Designing a nanobody against YciK

The target was YciK, a putative bacterial oxidoreductase, or possibly one domain of it.

Target sequence: MVQIPETFSPSQGLLDDKIILVTGATGGFGKAISLACAGHGASVILLARNLRLTEALYDEIENAGYPKPAIYPMNLEGATEHDYQELAKNIDQEFGRLDGLIHCAAMLGTPTPFEHSDTETWYQVHQVNLHAAYLLTRSVISLLKQSKQASLVFITDDKKTAYWDAYTVSKQGVVAMAQLLAAEFEGSSLHVNWVNPGKTRTALQLSAFPAADNNLLPVPADHAKLFLYLMSDELEENGDSFTP

The binder was a nanobody (VHH) of 125 residues, with this starting sequence: QVQLQESGGGLVQAGGSLRLSCAASGHTSSLFAYGWFRQAPGKEREFVGAIRWRNGRTSYADSVKDRFTISRDNAKNTVYLEMNNLKPEDTAVYYCAAAKYLSADLEDPEEYNYWGQGTQVTVSS

Backbone model:
């Protein structure tokens, strides 16, 4: 695991002119990362299912005087390969390239003993956490390759105690996919890395540990500097696991 | 929360020219693209053309390509439809529409979130 350089100090225009796609844009990490990237000059594509929350995030970015984002409504639970092909076409027509992709969408499912695992929930968790990340990345990989320097980032989690069911299995599958992509694109303009943020105050964390005192945990915004580095032209790493 | 108002319609002779305006007010900063549509009596509403606000790129229906031009004035939040070499078959009510989402198919009227009241264009022979 690696940390960002201690000398990294994000300038106001760090991400000027970058086009960055964020999935799960209305979730804890997605919202914080979108605000941070836009605040440093990026045009952010907000991919999320909840239209009201996405429009509220759009307004927050615009009212702050940041570059105008784009809204892409999409429900990853039911999305097909065709839907991802249309997404890629729409990004190409509007922007002509993609400089960053951050996979923030995640589904916890239901923590449970393995023998009581619900098959439908198992498939849904894999659909959101693993298959959507695969299909989306595959559909936009050519747009990422058109950038002078592109960054692909996955958010991982290594919950290894009992009962995490499809959540941990799907998140380990994401690590394997990221490692294969990093190896394939080694030496290219496309950098592939992943982040294990640790316990962070998110809706997912609250659902997983409702009795815990989550107020002691960092908020997603406390990790913004890490994602700014990962989206920046200062990024040198490929195939690394980053931690705050 | 967005209002669109068309103007500039009227009666014109075949072969003539006309310029329509669409003034947008309200929360216009949320708009991704504008479209022009038209509806002749007894016919369905048809796509005329569209403009993407961020990059100014335009697209047109085949029936009006090379005769119609869409442009914008960012300072006035106004979109224009310049119509040249008008034909009697261009007679219709012309509507301005606006879309909020990058996912929108700009030729599909059902994917537009806001609509103007329309302005009549009549081309006499």
């Amino acid at each position: 695991m690696v940390q960002i350089p201690e000398t990294f100090s994000p300038s106001q225009g760090l991400l000027d002119d970058k086009i960055i796609l964020v999935t799960g844009a209305t979730g804890g990490f997605g919202k914080a990362i979108s605000l941070a990237c836009a605040g440093h000059g990026a045009s952010v594509i907000l991919l999320a299912r909840n239209l009201r929350l996405t429009e509220a995030l759009y307004d927050e970015i615009e009212n702050a005087g940041y570059p105008k984002p784009a809204i892409y409504p999409m429900n990853l639970e039911g999305a097909t390969e065709h839907d991802y092909q249309e997404l890629a076409k729409n990004i190409d027509q509007e922007f002509g390239r993609l400089d960053g992709l951050i996979h923030c969408a995640a589904m916890l499912g239901t923590p449970t003993p393995f023998e009581h695992s619900d098959t439908e929930t198992w498939y849904q968790v894999h659909q959101v956490n693993l298959h959507a990340a695969y299909l989306l990345t595959r559909s936009v990989i050519s747009l990422l390759k058109q950038s002078k320097q592109a960054s692909l980032v996955f958010i991982t989690d290594d919950k290894k105690t009992a009962y995490w069911d499809a959540y941990t299995v799907s998140k380990q599958g994401v690590v394997a996919m990221a490692q294969l992509l990093a190896a394939e694109f080694e030496g290219s303009s496309l950098h592939v890395n992943w982040v294990n943020p640790g316990k962070t105050r998110t809706a997912l964390q609250l659902s997983a540990f409702p009795a815990a005192d989550n107020n002691l945990l960092p908020v997603p915004a406390d990790h913004a500097k890490l994602f700014l580095y990962l989206m920046s032209d200062e990024l040198e790493e490929n195939g690394d696991s980053f931690t705050p | 929360q967005v209002q669109l108002q068309e103007s500039g319609g009227g009666l014109v002779q075949a072969g003539g020219s006309l310029r329509l305006s669409c003034a947008a007010s309200g929360h216009t900063s949320s708009l991704f693209a504008y479209g022009w549509f038209r509806q002749a009596p007894g016919k369905e509403r048809e796509f005329v053309g569209a403009i993407r606000w961020r990059n100014g790129r335009t697209s047109y229906a085949d029936s009006v390509k090379d005769r119609f031009t869409i442009s914008r004035d960012n300072a006035k939040n106004t979109v224009y439809l310049e119509m040249n070499n008008l034909k009697p078959e261009d007679t219709a009510v012309y509507y301005c529409a606006a879309a909020k989402y990058l996912s929108a198919d700009l030729e599909d009227p059902e994917e537009y979130n806001y609509w103007g009241q329309g302005t009549q264009v009549t081309v006499s022979s």

The site on the target spanned helical residues L51, E55, Y58, D59, E62 and N90 to F95, strand residues S43, I45 and A70 to P73, and loop residues K68 and P69. It thus offered hydrophobic surface, exposed backbone and several acidic side chains. The nanobody met it with its binding loops, CDR1, CDR2 and CDR3. Residues are numbered sequentially along each chain, without an antibody numbering scheme.

All structures and effects of sequence changes described here were inferred by computation, not measured. Each variant was built from the best design so far, called the current lead, and compared with it.

1. S to I at position 30, in CDR1, was predicted to improve binding. The serine had rested only against target Y58, whereas isoleucine also reached target E55 and I71. Elsewhere, binder L102 gained contact with target I45. A branched hydrocarbon side chain probably covered the surface between the target's helix and strand better than a small hydroxyl-bearing one. This variant became the current lead.

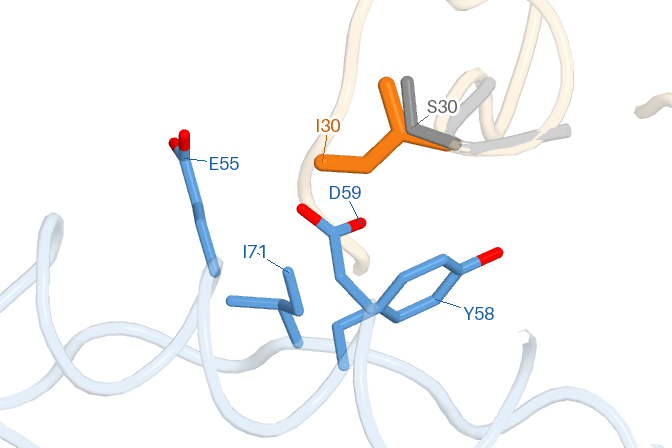
S to I at binder position 30 near target E55, Y58, D59 and I71, with the old side chain gray, the new one orange and target residues blue. Only one of the repeated predictions is pictured each time, with dashes for its possible hydrogen bonds; some don't hold up in repeat predictions, and the text doesn't count them.

2. R to H at position 54, in CDR2, gave a large predicted loss. In the lead, the arginine lay against target E94 and F95, formed a salt bridge with E94 and hydrogen bonded to the backbone of target K68. Histidine still touched E94 and F95 and made a hydrogen bond to E94, but the salt bridge and the link to K68 were gone. Being shorter and mostly uncharged, it presumably could not tie the target's helix and loop together. R54 was kept.

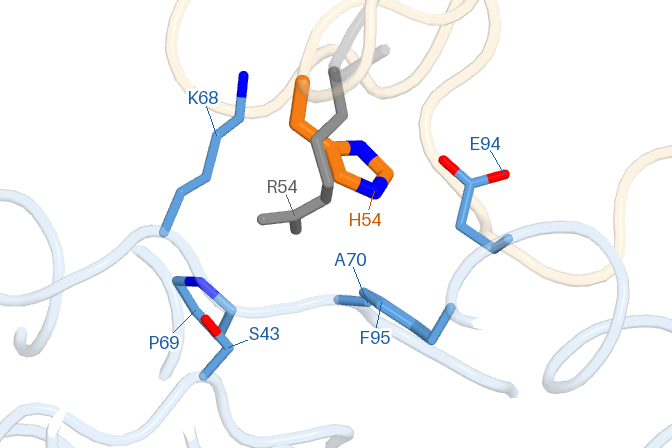
R to H at binder position 54, with target S43, K68, P69, A70, E94 and F95.

3. F to S at position 32, in CDR1, was predicted to be beneficial. The phenylalanine had pressed against target E94, which serine only grazed. Meanwhile, hydrogen bonds formed between the backbone of binder L31 and target K68, and between binder N55 and the backbone of target Q93. A bulky ring may have been a poor neighbour for the glutamate, and removing it may have let nearby residues settle. S32 joined I30 in the current lead.

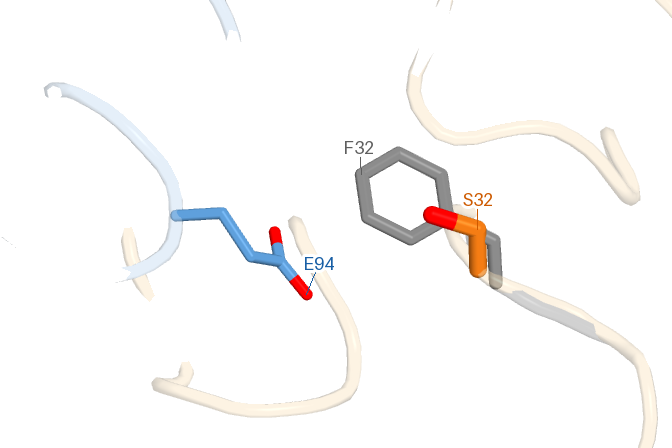
F to S at binder position 32, beside target E94.

4. S to I at position 32 was predicted to be neutral. Like serine, isoleucine made only marginal contact with target E94. Binder R54 traded its hydrogen bond to the backbone of target K68 for one to the backbone of E94, and the backbone of binder L102 bonded to target N90, while binder I30 lost touch with target E55 and I71. These shifts may have cancelled out. The position evidently did not need to be small or polar, but the lead kept serine.

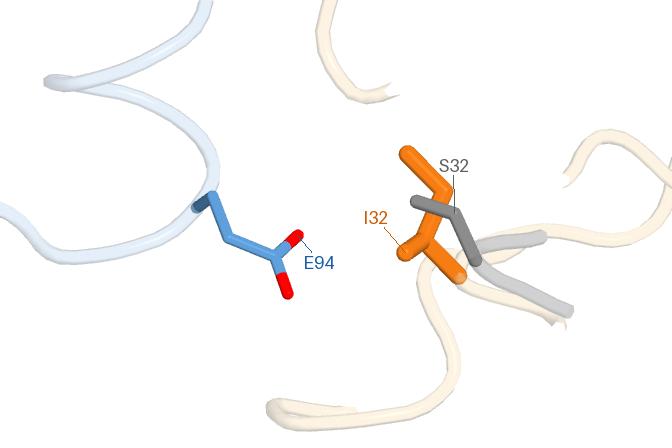
S to I at binder position 32, beside target E94.

5. W to L at position 53, in CDR2, together with Y to I at position 101, in CDR3, made a far poorer predicted binder. The tryptophan had only brushed target K68, but the tyrosine had lain against target L51, I71 and P73 and hydrogen bonded to target E55. No reliable bound arrangement emerged for the variant. Isoleucine lacks both the broad ring and the hydroxyl, making position 101 the likelier cause, although the substitutions were not tested separately. Neither was retained.

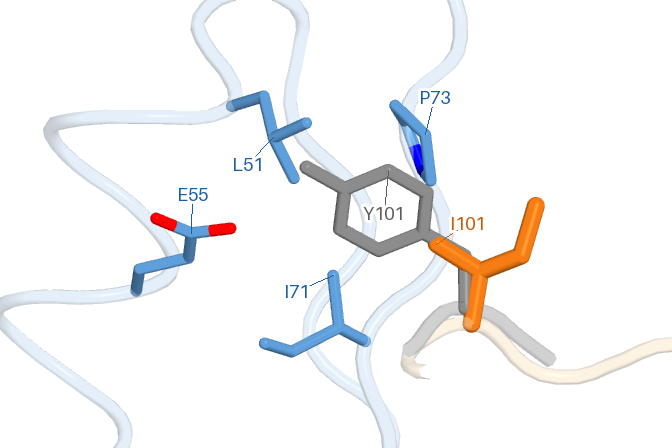
Y to I at binder position 101, with target L51, E55, I71 and P73.

6. A to K at position 99 and Y to P at position 101, both in CDR3, were predicted to impair binding severely. The alanine had no consistent contact with the target, and the variant could not be placed with confidence. Proline could not supply the tyrosine's ring surface or its hydrogen bond to target E55, and it also constrains the backbone. A long, charged lysine may have disturbed the loop as well, so the cause remained uncertain. The lead was unchanged.

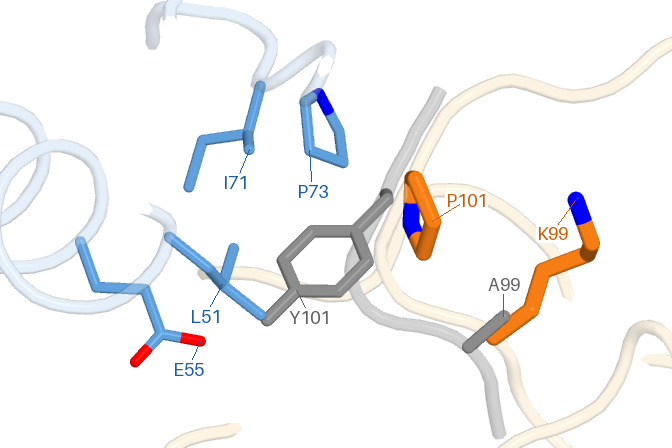
Y to P at binder position 101 and A to K at position 99, with target L51, E55, I71 and P73.

7. S to M at position 103, in CDR3, was predicted to be strongly deleterious. The serine had sat against target Y72. Methionine lost that contact, and its backbone instead hydrogen bonded to target N90. The longer side chain may not have fitted beside the tyrosine, though this modest exchange of contacts did not fully explain so large an effect. S103 stayed.

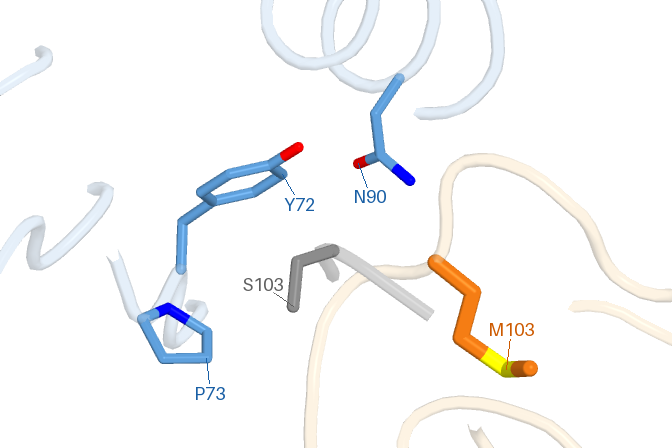
S to M at binder position 103, with target Y72, P73 and N90.

8. L to D at position 31, in CDR1, combined with N to Y at position 55, in CDR2, produced a predicted loss. The aspartate kept the backbone hydrogen bond to target K68 and added a salt bridge with it. The tyrosine lay against target F95 but gave up the asparagine's hydrogen bonds to the backbone of target Q93 and E94. Binder R52 gained packing against E94 and binder R57 bonded to the backbone of target D92, while binder S29 lost its backbone bond to K68. The new contacts apparently did not repay those lost, but neither substitution could be blamed alone. Both were dropped.

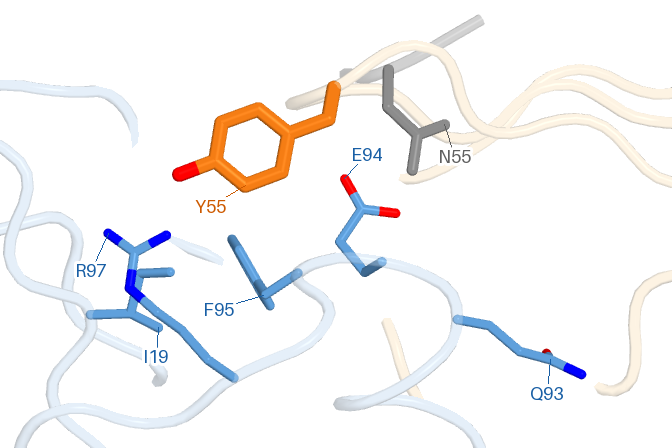
N to Y at binder position 55, with target I19, Q93, E94, F95 and R97.

9. L to M at position 102 with S to R at position 103, both in CDR3, yielded a poorer predicted binder. The leucine had nestled among target I45, A70, Y72, N90 and E94, with a backbone-to-backbone hydrogen bond to target I71. Methionine kept all of this and also reached target I91 and F95. Arginine replaced the serine's packing on Y72 with glancing contacts to Y72, P73 and N90. As in variant 7, a long side chain at 103 may have fitted badly, although a cost from the more flexible methionine could not be excluded. The lead kept L102 and S103.

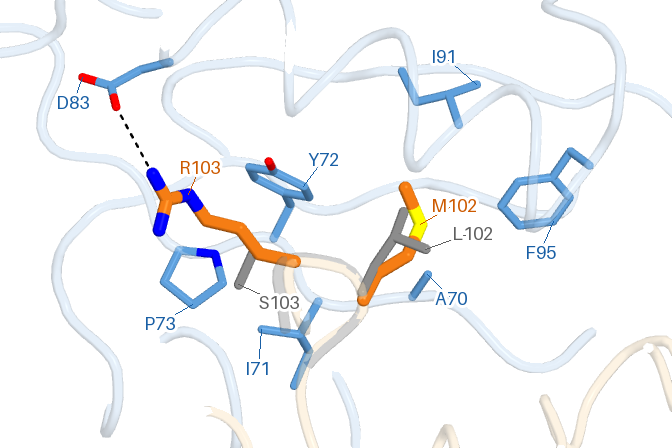
L to M at binder position 102 and S to R at position 103, with target A70, I71, Y72, P73, D83, I91 and F95.

10. N to S at position 55, in CDR2, was predicted to impair binding. Serine still hydrogen bonded to the backbone of target Q93, and it touched and bonded to target E94, but it lost the asparagine's bond to the E94 backbone. Binder R52 shifted its packing from Q93 to E94, the backbone of binder R54 bonded to E94, and binder I30 lost contact with target E55 and I71. Taken with variant 8, this suggested that asparagine had a suitable reach for the backbone at the end of the target helix. N55 was retained.

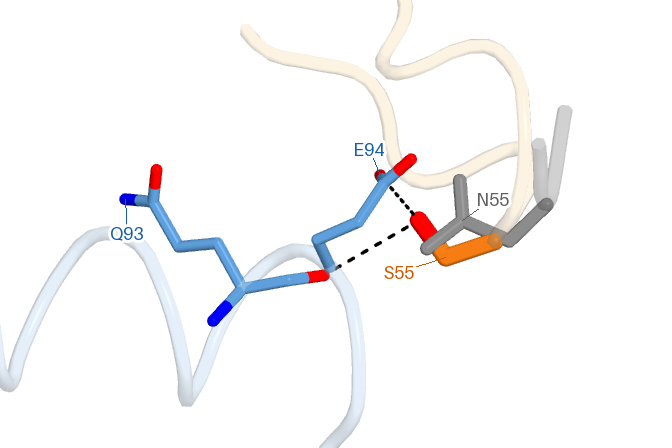
N to S at binder position 55, with target Q93 and E94.

11. E to S at position 107 and E to D at position 111, both in CDR3, brought a predicted gain. Neither position made lasting contact with the target before or after, and the only new interaction was a hydrogen bond from the backbone of binder L102 to target N90. That bond had also appeared in neutral variant 4, so the contacts did not explain the result. A subtle change in loop shape, or less negative charge facing an acidic site, might have contributed. The pair entered the current lead together, with their separate effects unknown.

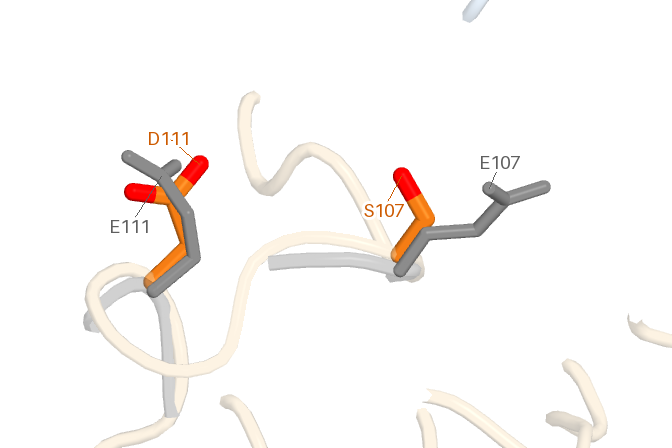
E to S at binder position 107 and E to D at position 111, with no target residue close enough to be drawn.

12. K to T at position 100, in CDR3, led to a large predicted loss. The lysine had formed a salt bridge with target E55, and with threonine the binding mode became uncertain. A short, neutral side chain cannot make that charge pair, which probably helped hold CDR3 against the helix. K100 was kept.

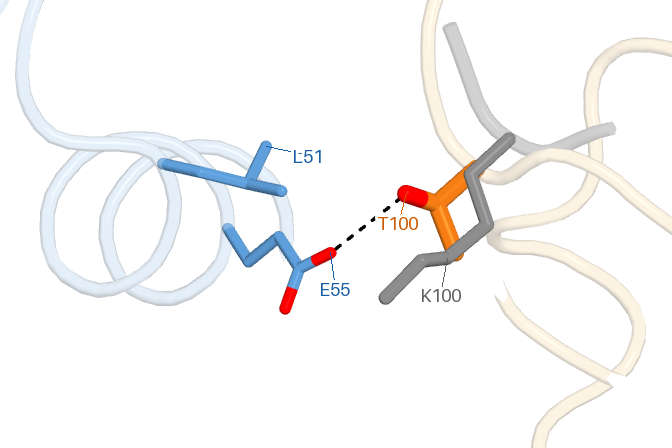
K to T at binder position 100, with target L51 and E55.

13. S to A at position 32, in CDR1, along with D to S at position 111, in CDR3, was predicted to be deleterious. Alanine lost the serine's faint contact with target E94, and position 111 stayed clear of the target. These contacts offered little explanation, and either substitution could have been responsible. The result did caution against assuming that removing negative charge always helps. The lead remained as it was.

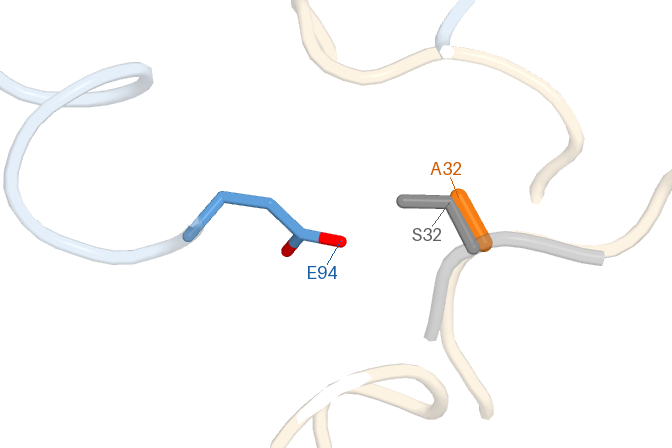
S to A at binder position 32, beside target E94.

14. R to Y at position 52, in CDR2, plus L to G at position 102, in CDR3, gave a much poorer predicted binder. The arginine had hydrogen bonded to target N90 and Q93 and formed a salt bridge with target E94, while the leucine had filled the space between the target's strands and that helix. No dependable bound structure was obtained. Tyrosine lacks the charge, and glycine leaves the space empty and loosens the backbone, so either could have undone the interface. Neither was carried forward.

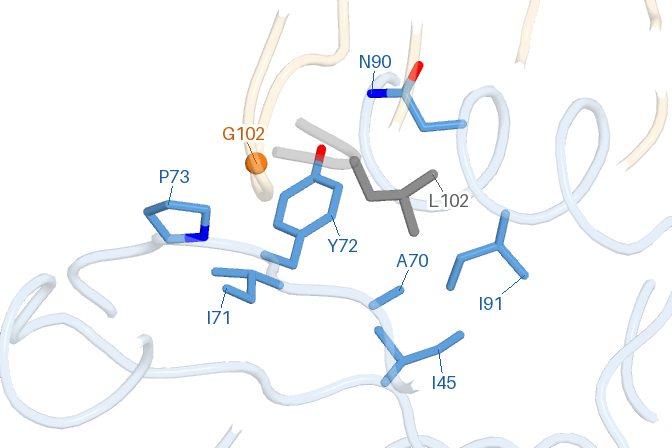
L to G at binder position 102, with the variant laid onto the earlier design's pose, among target I45, A70, I71, Y72, P73, N90 and I91.

The best design overall was variant 11, which differed from the start by carrying I30, S32, S107 and D111. It was a far better predicted binder than the starting nanobody, and its interface was modelled with confidence.

Final sequence: QVQLQESGGGLVQAGGSLRLSCAASGHTSILSAYGWFRQAPGKEREFVGAIRWRNGRTSYADSVKDRFTISRDNAKNTVYLEMNNLKPEDTAVYYCAAAKYLSADLSDPEDYNYWGQGTQVTVSS

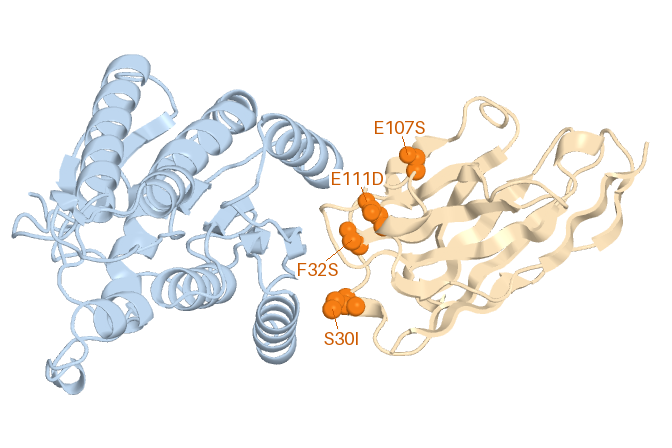
The final complex, with the target pale blue, the binder pale orange and side chains that differ from the start as orange spheres.

The predictions favored a binder with a hydrophobic centre flanked by positive charges. At the centre, they favored isoleucine at binder position 30 against target Y58 and I71, tyrosine at 101 covering target L51, I71 and P73 while bonding to E55, and leucine at 102 beside target I45, A70 and Y72, with its backbone paired to I71. On the flanks, they favored long basic side chains, with binder K100 meeting target E55 and binder R54 and R52 meeting target E94. The evidence for R52, Y101 and L102 rested on their contacts and on paired substitutions only. Asparagine suited binder position 55, bonding to the backbone of target Q93 and E94, and a small serine suited 103, against target Y72. Away from the interface, S107 and D111 were favored as a pair. The predictions argued against phenylalanine at 32, long side chains at 103, short neutral replacements at 54 or 100, and adding contacts at the expense of hydrogen bonds to the target's backbone.